# Mutating a helical minibinder against a Paenibacillus cupin protein

The starting design is a 73-residue minibinder that lays two helices across the strands of a cupin domain-containing protein from Paenibacillus. All structures and outcomes here are computed rather than measured, with each predicted complex judged at its binding interface.

The target: MNFKLMDLRNHLNELKEVEKNAYYEFLKVSSMSVGLYKLNKGELDKQKPHTEDEVYFIIEGEASFQNGDTITQISKGDVLFVEAHKDHRFFNITEDLTTLVFFSPAEHANK

The starting binder: MTKAEIREAIRVTKREISAFKKIVRFFAGKEAQAERDGDEELAREYRELRENFERVLARAQRRLRALRRELAQ

The two are predicted to dock like this:
């Protein structure tokens, strides 16, 4: 099974324009799931804490990131770890944000 | 840092390392598949991602060693 990031990004952009979906999972196995998450410039990130550990890889964009009580500035190439159950959000999105998202274990696997 | 804070940081860092190891394995698998398919550009993209996460993993492993050293003092 093979995927190209450009093809997935194009698909996610189409979904966000038509169905307002911010997230597209393209791989799931018991140990991990992988998806793309997109927030447009100025958008409010309404995500809720997850029951799995989470890693973001910033493909493009610029924003602030809240991870519990810590706030950081993030841009292309940054890697972010969010422990399960922790409040987190992107905010002050100054350039359209696209991230590769890993859940460890797979999203909802602990339910 | 208090010893309790150090122990908590160790716990979190161990979870980071576990997640980063899975991500490295994931991209290594994708890189190998792209190589078998003859898609050299895609293989290079996955290799760059794998190498990036290997650096991230190495940094977390160094932090864990530093935290363990601090706890022992």
């Amino acid at each position: 099974m093979n995927f190209k990031l450009m093809d997935l990004r194009n698909h996610l952009n189409e979904l966000k324009e038509v169905e307002k979906n911010a997230y597209y999972e393209f791989l799931k196995v018991s140990s991990m799931s992988v998806g793309l998450y997109k927030l447009n410039k100025g958008e409010l990130d309404k995500q809720k804490p997850h029951t799995e550990d989470e890693v973001y890889f910033i493909i493009e964009g610029e924003a602030s990131f809240q991870n519990g009580d810590t706030i950081t500035q993030i841009s292309k190439g940054d890697v972010l770890f969010v422990e399960a159950h922790k409040d987190h959000r992107f905010f002050n999105i100054t350039e359209d944000l696209t991230t590769l998202v890993f859940f460890s274990p797979a999203e909802h696997a602990n339910k | 840092m208090t010893k309790a804070e150090i122990r908590e940081a160790i716990r979190v860092t161990k979870r980071e390392i576990s997640a980063f190891k899975k991500i490295v394995r994931f991209f290594a698998g994708k890189e190998a598949q792209a190589e078998r398919d003859g898609d050299e550009e895609l293989a290079r993209e996955y290799r760059e991602l794998r190498e990036n996460f290997e650096r991230v993993l190495a940094r977390a492993q160094r932090r864990l060693r530093a935290l363990r050293r601090e706890l022992a003092q």

The binder's first helix runs from the target's acidic Asp53 and Glu83, across a hydrophobic surface that includes Phe81, Val55, Phe102 and Met32, to Leu27 and Phe3. The second helix rests on the target's Val79, Phe57 and N-terminal loop. Each round mutates the best design so far.

1. The binder's Phe26, in the first helix, lies against the target's Phe3, Leu27, Met32, Val34 and Phe102. With leucine in its place, which way would binding move? Upward, the prediction says, and the mutation is kept. Leu26 reaches only Leu27 and Met32, and the binder's Tyr46 loses a hydrogen bond, but its Lys22 and Ile23 now meet Met32 and its Arg15 meets Phe81. A smaller side chain may let the rest of the helix settle against the target.

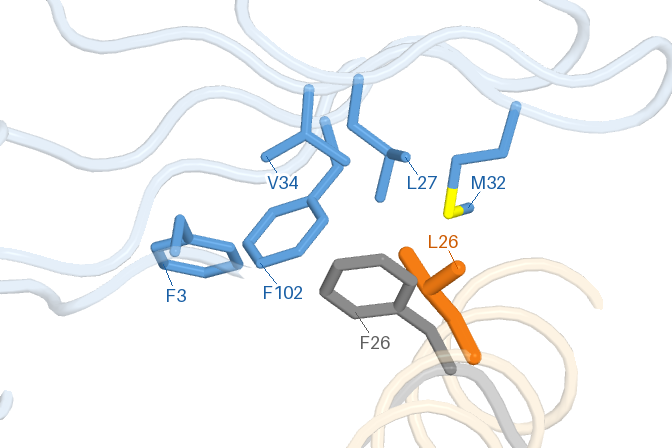
Leucine (orange) in place of the binder's Phe26 (gray), with the target's Phe3, Leu27, Met32, Val34 and Phe102 in blue. Only one of the repeated predictions is pictured each time, with dashes for its possible hydrogen bonds; the text follows the consensus of the predictions, so the two can differ.

2. The binder's Ala19 only grazes the target's Met32, Val55, Phe81 and Ser104, while Lys30 touches Leu27 and hydrogen-bonds to the Met1 backbone. Do valine in place of Ala19 and leucine in place of Lys30 strengthen, weaken or preserve binding? They strengthen it, by this estimate, and both are carried forward. Val19 nestles against Val55 and Ser104, plausibly filling space that alanine left empty. Leu30 keeps the Leu27 contact without the hydrogen bond. Arriving together, the mutations share the credit.

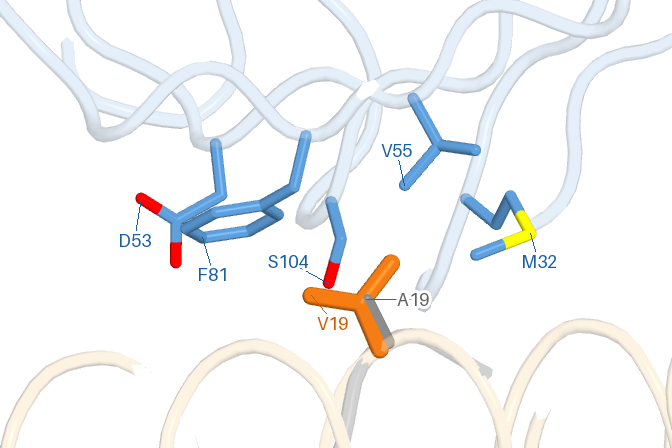
Valine in place of Ala19, beside the target's Met32, Val55, Phe81 and Ser104.

3. The binder's Glu16 rests on the target's Phe81, and Tyr46, in the second helix, touches Phe3 and in this model hydrogen-bonds to its backbone. Would a variant with phenylalanine in place of Glu16 and histidine in place of Tyr46 bind better or worse? Neither: predicted binding is about the same, and both are left behind. Phe16 spreads over Val55, Val79 and Phe81, while His46 keeps only the packing on Phe3. The binder's Val19 loses Val55 and its Phe53 loses Val79, so gains and losses may cancel.

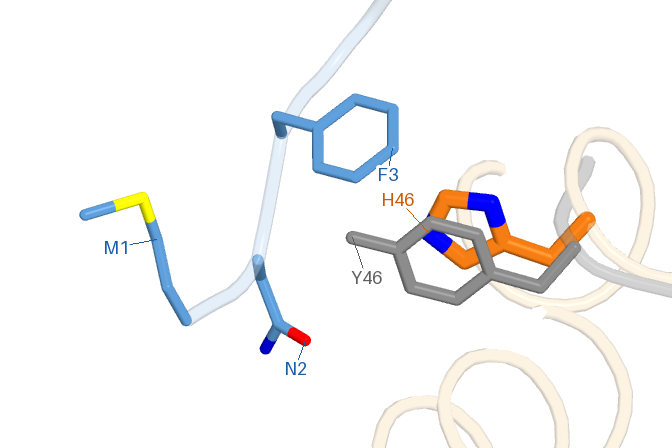
Histidine in place of Tyr46, near the target's Met1, Asn2 and Phe3.

4. The binder's Arg15 forms salt bridges with the target's Asp53 and Glu83 and leans on Phe81, while Phe27 touches Phe102. What should we anticipate from phenylalanine in place of Arg15 and methionine in place of Phe27? A steep predicted decline. Met27 still meets Phe102 and Phe15 still meets Phe81, but the salt bridges are gone. Leaving those acids without the arginine is the likeliest cause, though the methionine could contribute.

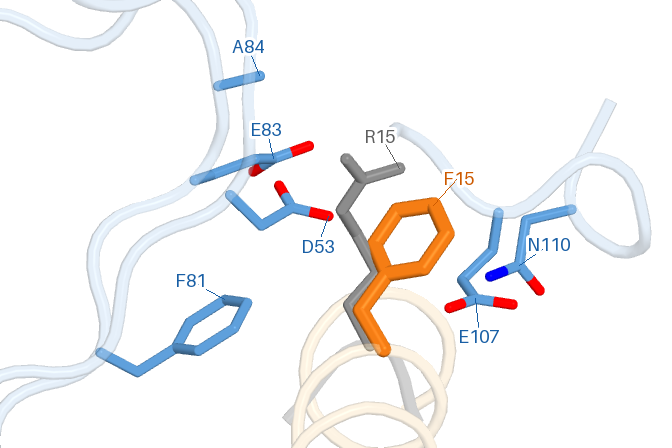
Phenylalanine in place of Arg15, near the target's Asp53, Phe81 and Glu83.

5. Leu42, early in the binder's second helix, touches the target's Asn2 and Lys4. Is aspartate in its place a gain or a loss? Neither, as modelled, so leucine stays. Asp42 keeps contact with Lys4 but forms no salt bridge, despite the opposite charges. This edge of the interface seems undemanding.

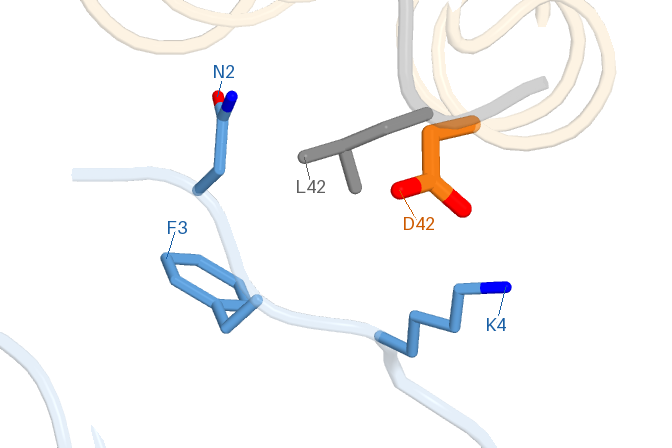
Aspartate in place of Leu42, beside the target's Asn2, Phe3 and Lys4.

6. The binder's Val19 sits on the target's Val55 and Ser104, and Leu30 on Leu27. Given leucine in place of Val19 and lysine in place of Leu30, where does binding go? Most likely down, by the prediction. Lys30 still touches Leu27, while Leu19 extends to Asp53, Glu54 and Phe81. The longer side chain may crowd its site, though this pair cannot settle which mutation is responsible.

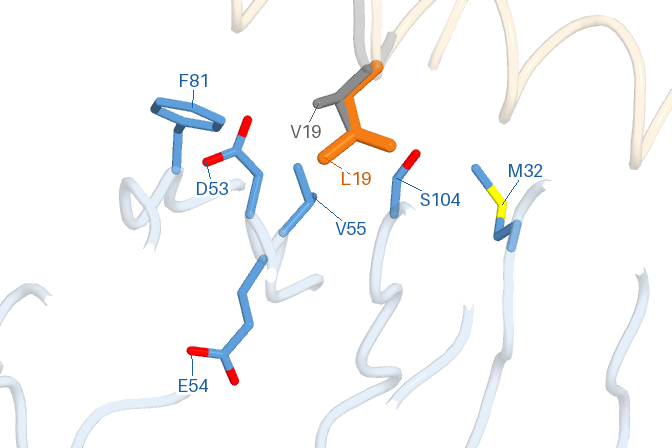
Leucine in place of Val19, among the target's Asp53, Glu54, Val55, Phe81 and Ser104.

7. Asp39, in the binder's loop, has no lasting hold on the target, whereas Phe53, in the second helix, covers the target's Phe57, Val79 and Phe102. Do glutamate in place of Asp39 and leucine in place of Phe53 strengthen, weaken or preserve binding? They are estimated to weaken it. Glu39 also stays clear, and Leu53 keeps Phe57 and Val79 but falls short of Phe102. The loss of the broad aromatic ring is the more plausible cause.

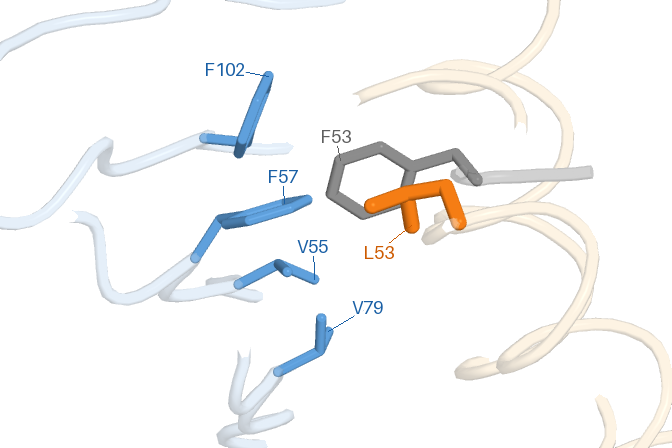
Leucine in place of Phe53, with the target's Val55, Phe57, Val79 and Phe102.

8. The binder's Glu16 touches only the target's Phe81. Would phenylalanine in its place, this time alone, bind better or worse? About the same, in the prediction. The ring again adds Val55 and Val79, but the binder's Val19 loses Val55 and its Phe53 loses Val79 and Phe102. It appears to take over surface that its neighbours already covered.

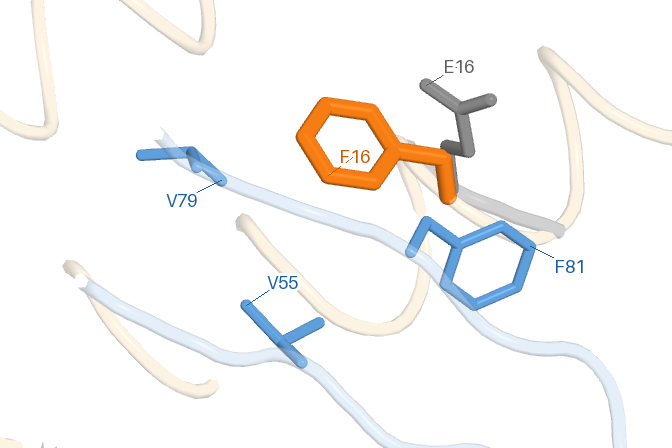
Phenylalanine in place of Glu16, over the target's Val55, Val79 and Phe81.

9. One helical turn from Glu16 and its contact with the target's Phe81, the binder's Phe20 covers Val55 and Val79. What would you expect from phenylalanine in place of Glu16 plus leucine in place of Phe20? Essentially no computed change. Leu20 makes no stable contact, while Phe16 reaches Val55, Val79 and Phe81. One ring may be standing in for the other.

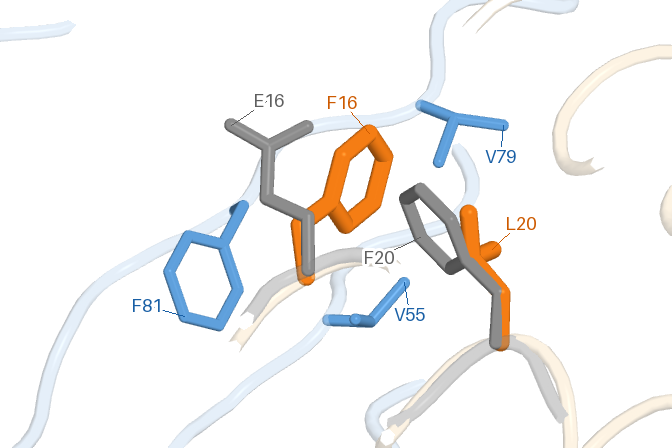
Phenylalanine in place of Glu16 and leucine in place of Phe20, by the target's Val55, Val79 and Phe81.

10. In the best design so far, the binder's Leu26 and Leu30 both rest on the target's Leu27. Are valine in place of Leu26 and lysine in place of Leu30 a gain or a loss? Neither is predicted, and the leucines stay. Val26 touches Leu27 and Met32, and Lys30 holds Leu27, presumably with its hydrocarbon stem. Since lysine is tolerated here, Leu19 becomes the likelier culprit in round 6.

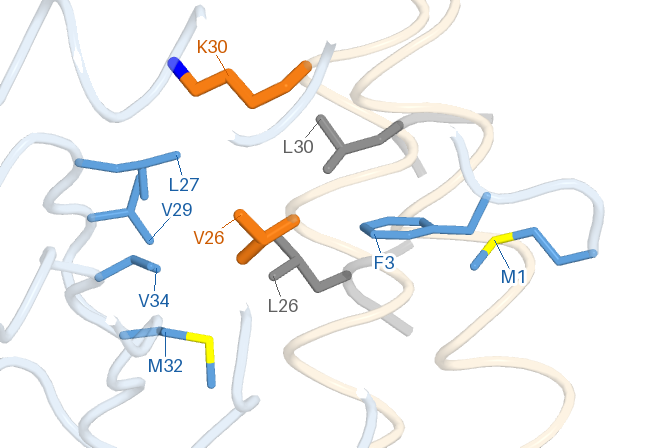
Valine in place of Leu26 and lysine in place of Leu30, near the target's Phe3, Leu27 and Met32.

11. The binder's Phe20 lies on the target's Val55 and Val79, and Leu30 on Leu27. With isoleucine in place of Phe20 and phenylalanine in place of Leu30, which way does binding move? Probably nowhere, as the prediction stays flat. Ile20 drops out of steady contact, while Phe30 adds Phe3. Either the effects offset each other or neither matters much.

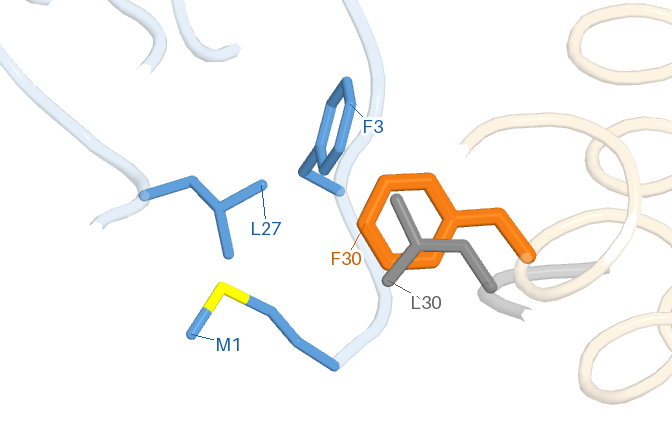
Phenylalanine in place of Leu30, beside the target's Met1, Phe3 and Leu27.

12. The binder's Leu26 touches just the target's Leu27. Does phenylalanine in its place strengthen, weaken or preserve binding, now that Val19 and Leu30 are present? It weakens it, by this estimate. The ring regains Phe3, Met32, Val34 and Phe102, but the binder's Arg15 loses Phe81, Ile23 loses Met32 and Leu42 loses Asn2. This largely mirrors round 1, suggesting that the ring gains its contacts at the expense of the overall fit.

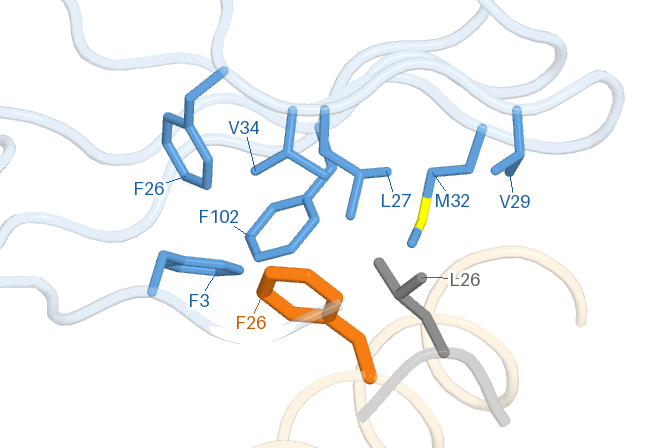
Phenylalanine in place of Leu26, facing the target's Phe3, Leu27, Met32, Val34 and Phe102.

13. The binder's Arg15 pairs with the target's Asp53 and Glu83, and Leu30 touches Leu27. Would phenylalanine in place of Arg15, with valine in place of Leu30, bind better or worse? Far worse, according to the prediction. Phe15 lies against Asp53 and Phe81 with no charge to offer, and Val30 shifts to Phe3. Phe15 is the mutation shared with round 4, which again points to the lost salt bridges.

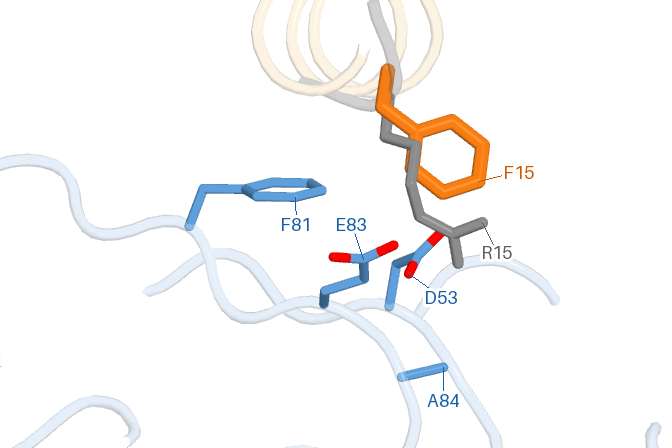
Phenylalanine in place of Arg15, with the target's Asp53, Phe81, Glu83 and Ala84.

14. The binder's Glu16 rests on the target's Phe81. What should we anticipate from arginine in its place, reversing the charge? A predicted decline. Arg16 still touches Phe81, but the binder's Val12 and Arg15 no longer do. Another positive charge beside Arg15 may disturb the local packing.

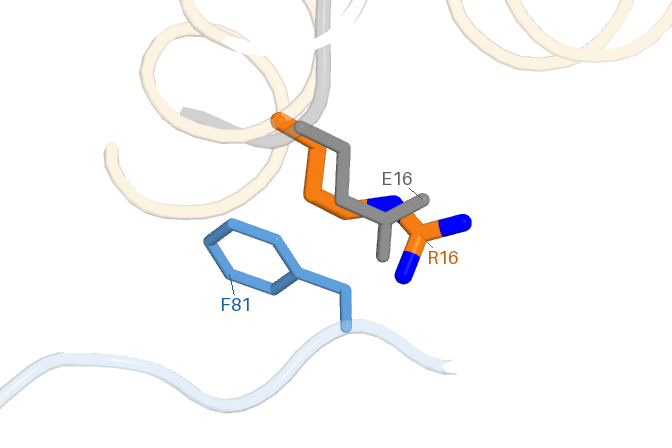
Arginine in place of Glu16, next to the target's Phe81.

15. The binder's Val19 sits against the target's Val55 and Ser104. Is tryptophan in its place a gain or a loss? A large predicted loss. Trp19 hydrogen-bonds to Asp53 and also presses on Glu54, Val55, Phe81, Phe102, Phe103 and Ser104. So wide a reach probably reflects a ring forced into too little room.

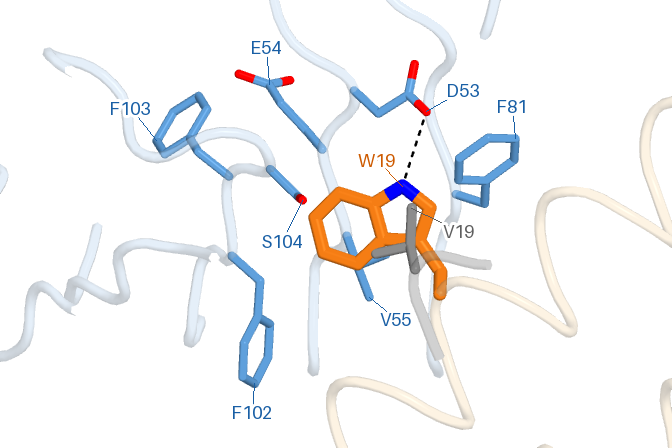
Tryptophan in place of Val19, among the target's Asp53, Val55, Phe81, Phe102 and Ser104.

16. With tyrosine in place of Val19, at that same spot on the target's Val55 and Ser104, where does binding go? Sharply down, in the prediction. Tyr19 wedges among Met32, Glu54, Val55 and Phe81 and hydrogen-bonds to the backbones of Asp53, Phe102, Phe103 and Ser104. Those bonds apparently cannot pay for its bulk, consistent with the leucine and tryptophan variants.

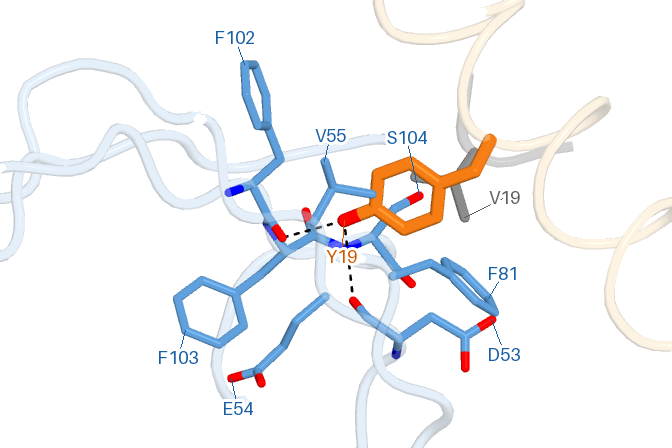
Tyrosine in place of Val19, surrounded by the target's Asp53, Val55, Phe102, Phe103 and Ser104.

17. The binder's Leu26 touches the target's Leu27, and Tyr46 holds Phe3 through packing and a backbone hydrogen bond. Do phenylalanine in place of Leu26 and leucine in place of Tyr46 strengthen, weaken or preserve binding? The estimate is weaker binding. Leu46 lets go of the target, and Phe26 adds Met32, Val34 and Phe102 while the same contacts vanish elsewhere as in round 12. Phe26 alone was already unfavorable, so the cost of Leu46 is unclear.

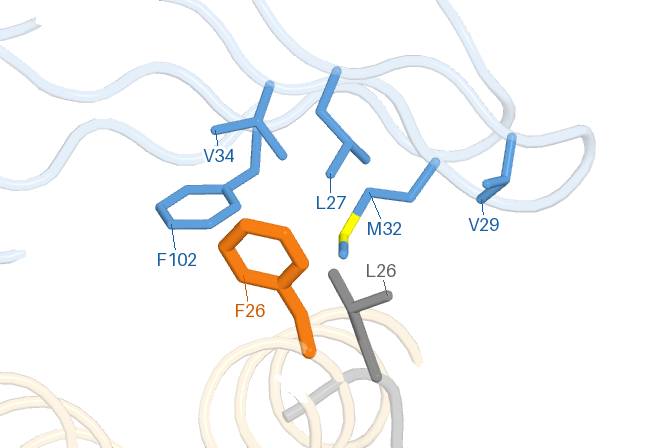
Phenylalanine in place of Leu26, near the target's Leu27, Met32, Val34 and Phe102.

The best design overall comes from round 2, with valine in place of Ala19 and leucines in place of Phe26 and Lys30. It is predicted to bind better than the start, with a confidently modelled interface.

Its sequence: MTKAEIREAIRVTKREISVFKKIVRLFAGLEAQAERDGDEELAREYRELRENFERVLARAQRRLRALRRELAQ

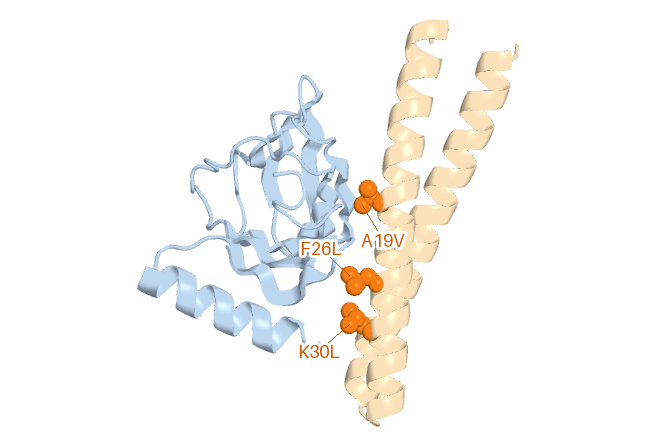
The final complex, with the target in pale blue, the binder in pale orange and the mutated side chains as orange spheres.

What does this target want from a binder? The predictions favor arginine at binder position 15, paired with the target's Asp53 and Glu83, although it was only replaced alongside other mutations. They favor a compact hydrophobic side chain such as valine at 19, against Val55 and Ser104, and a modest aliphatic one at 26, beside Leu27. Phenylalanine at 53, spanning the target's Phe57, Val79 and Phe102, also looks worth keeping. Binder positions 20, 30, 42 and 46 seem more forgiving, mostly on the evidence of paired mutations.

The predictions argue against aromatic rings at binder positions 15, 19 and 26, and against arginine at 16. Throughout, they favor side chains that fit the available space over those that simply touch more of the target.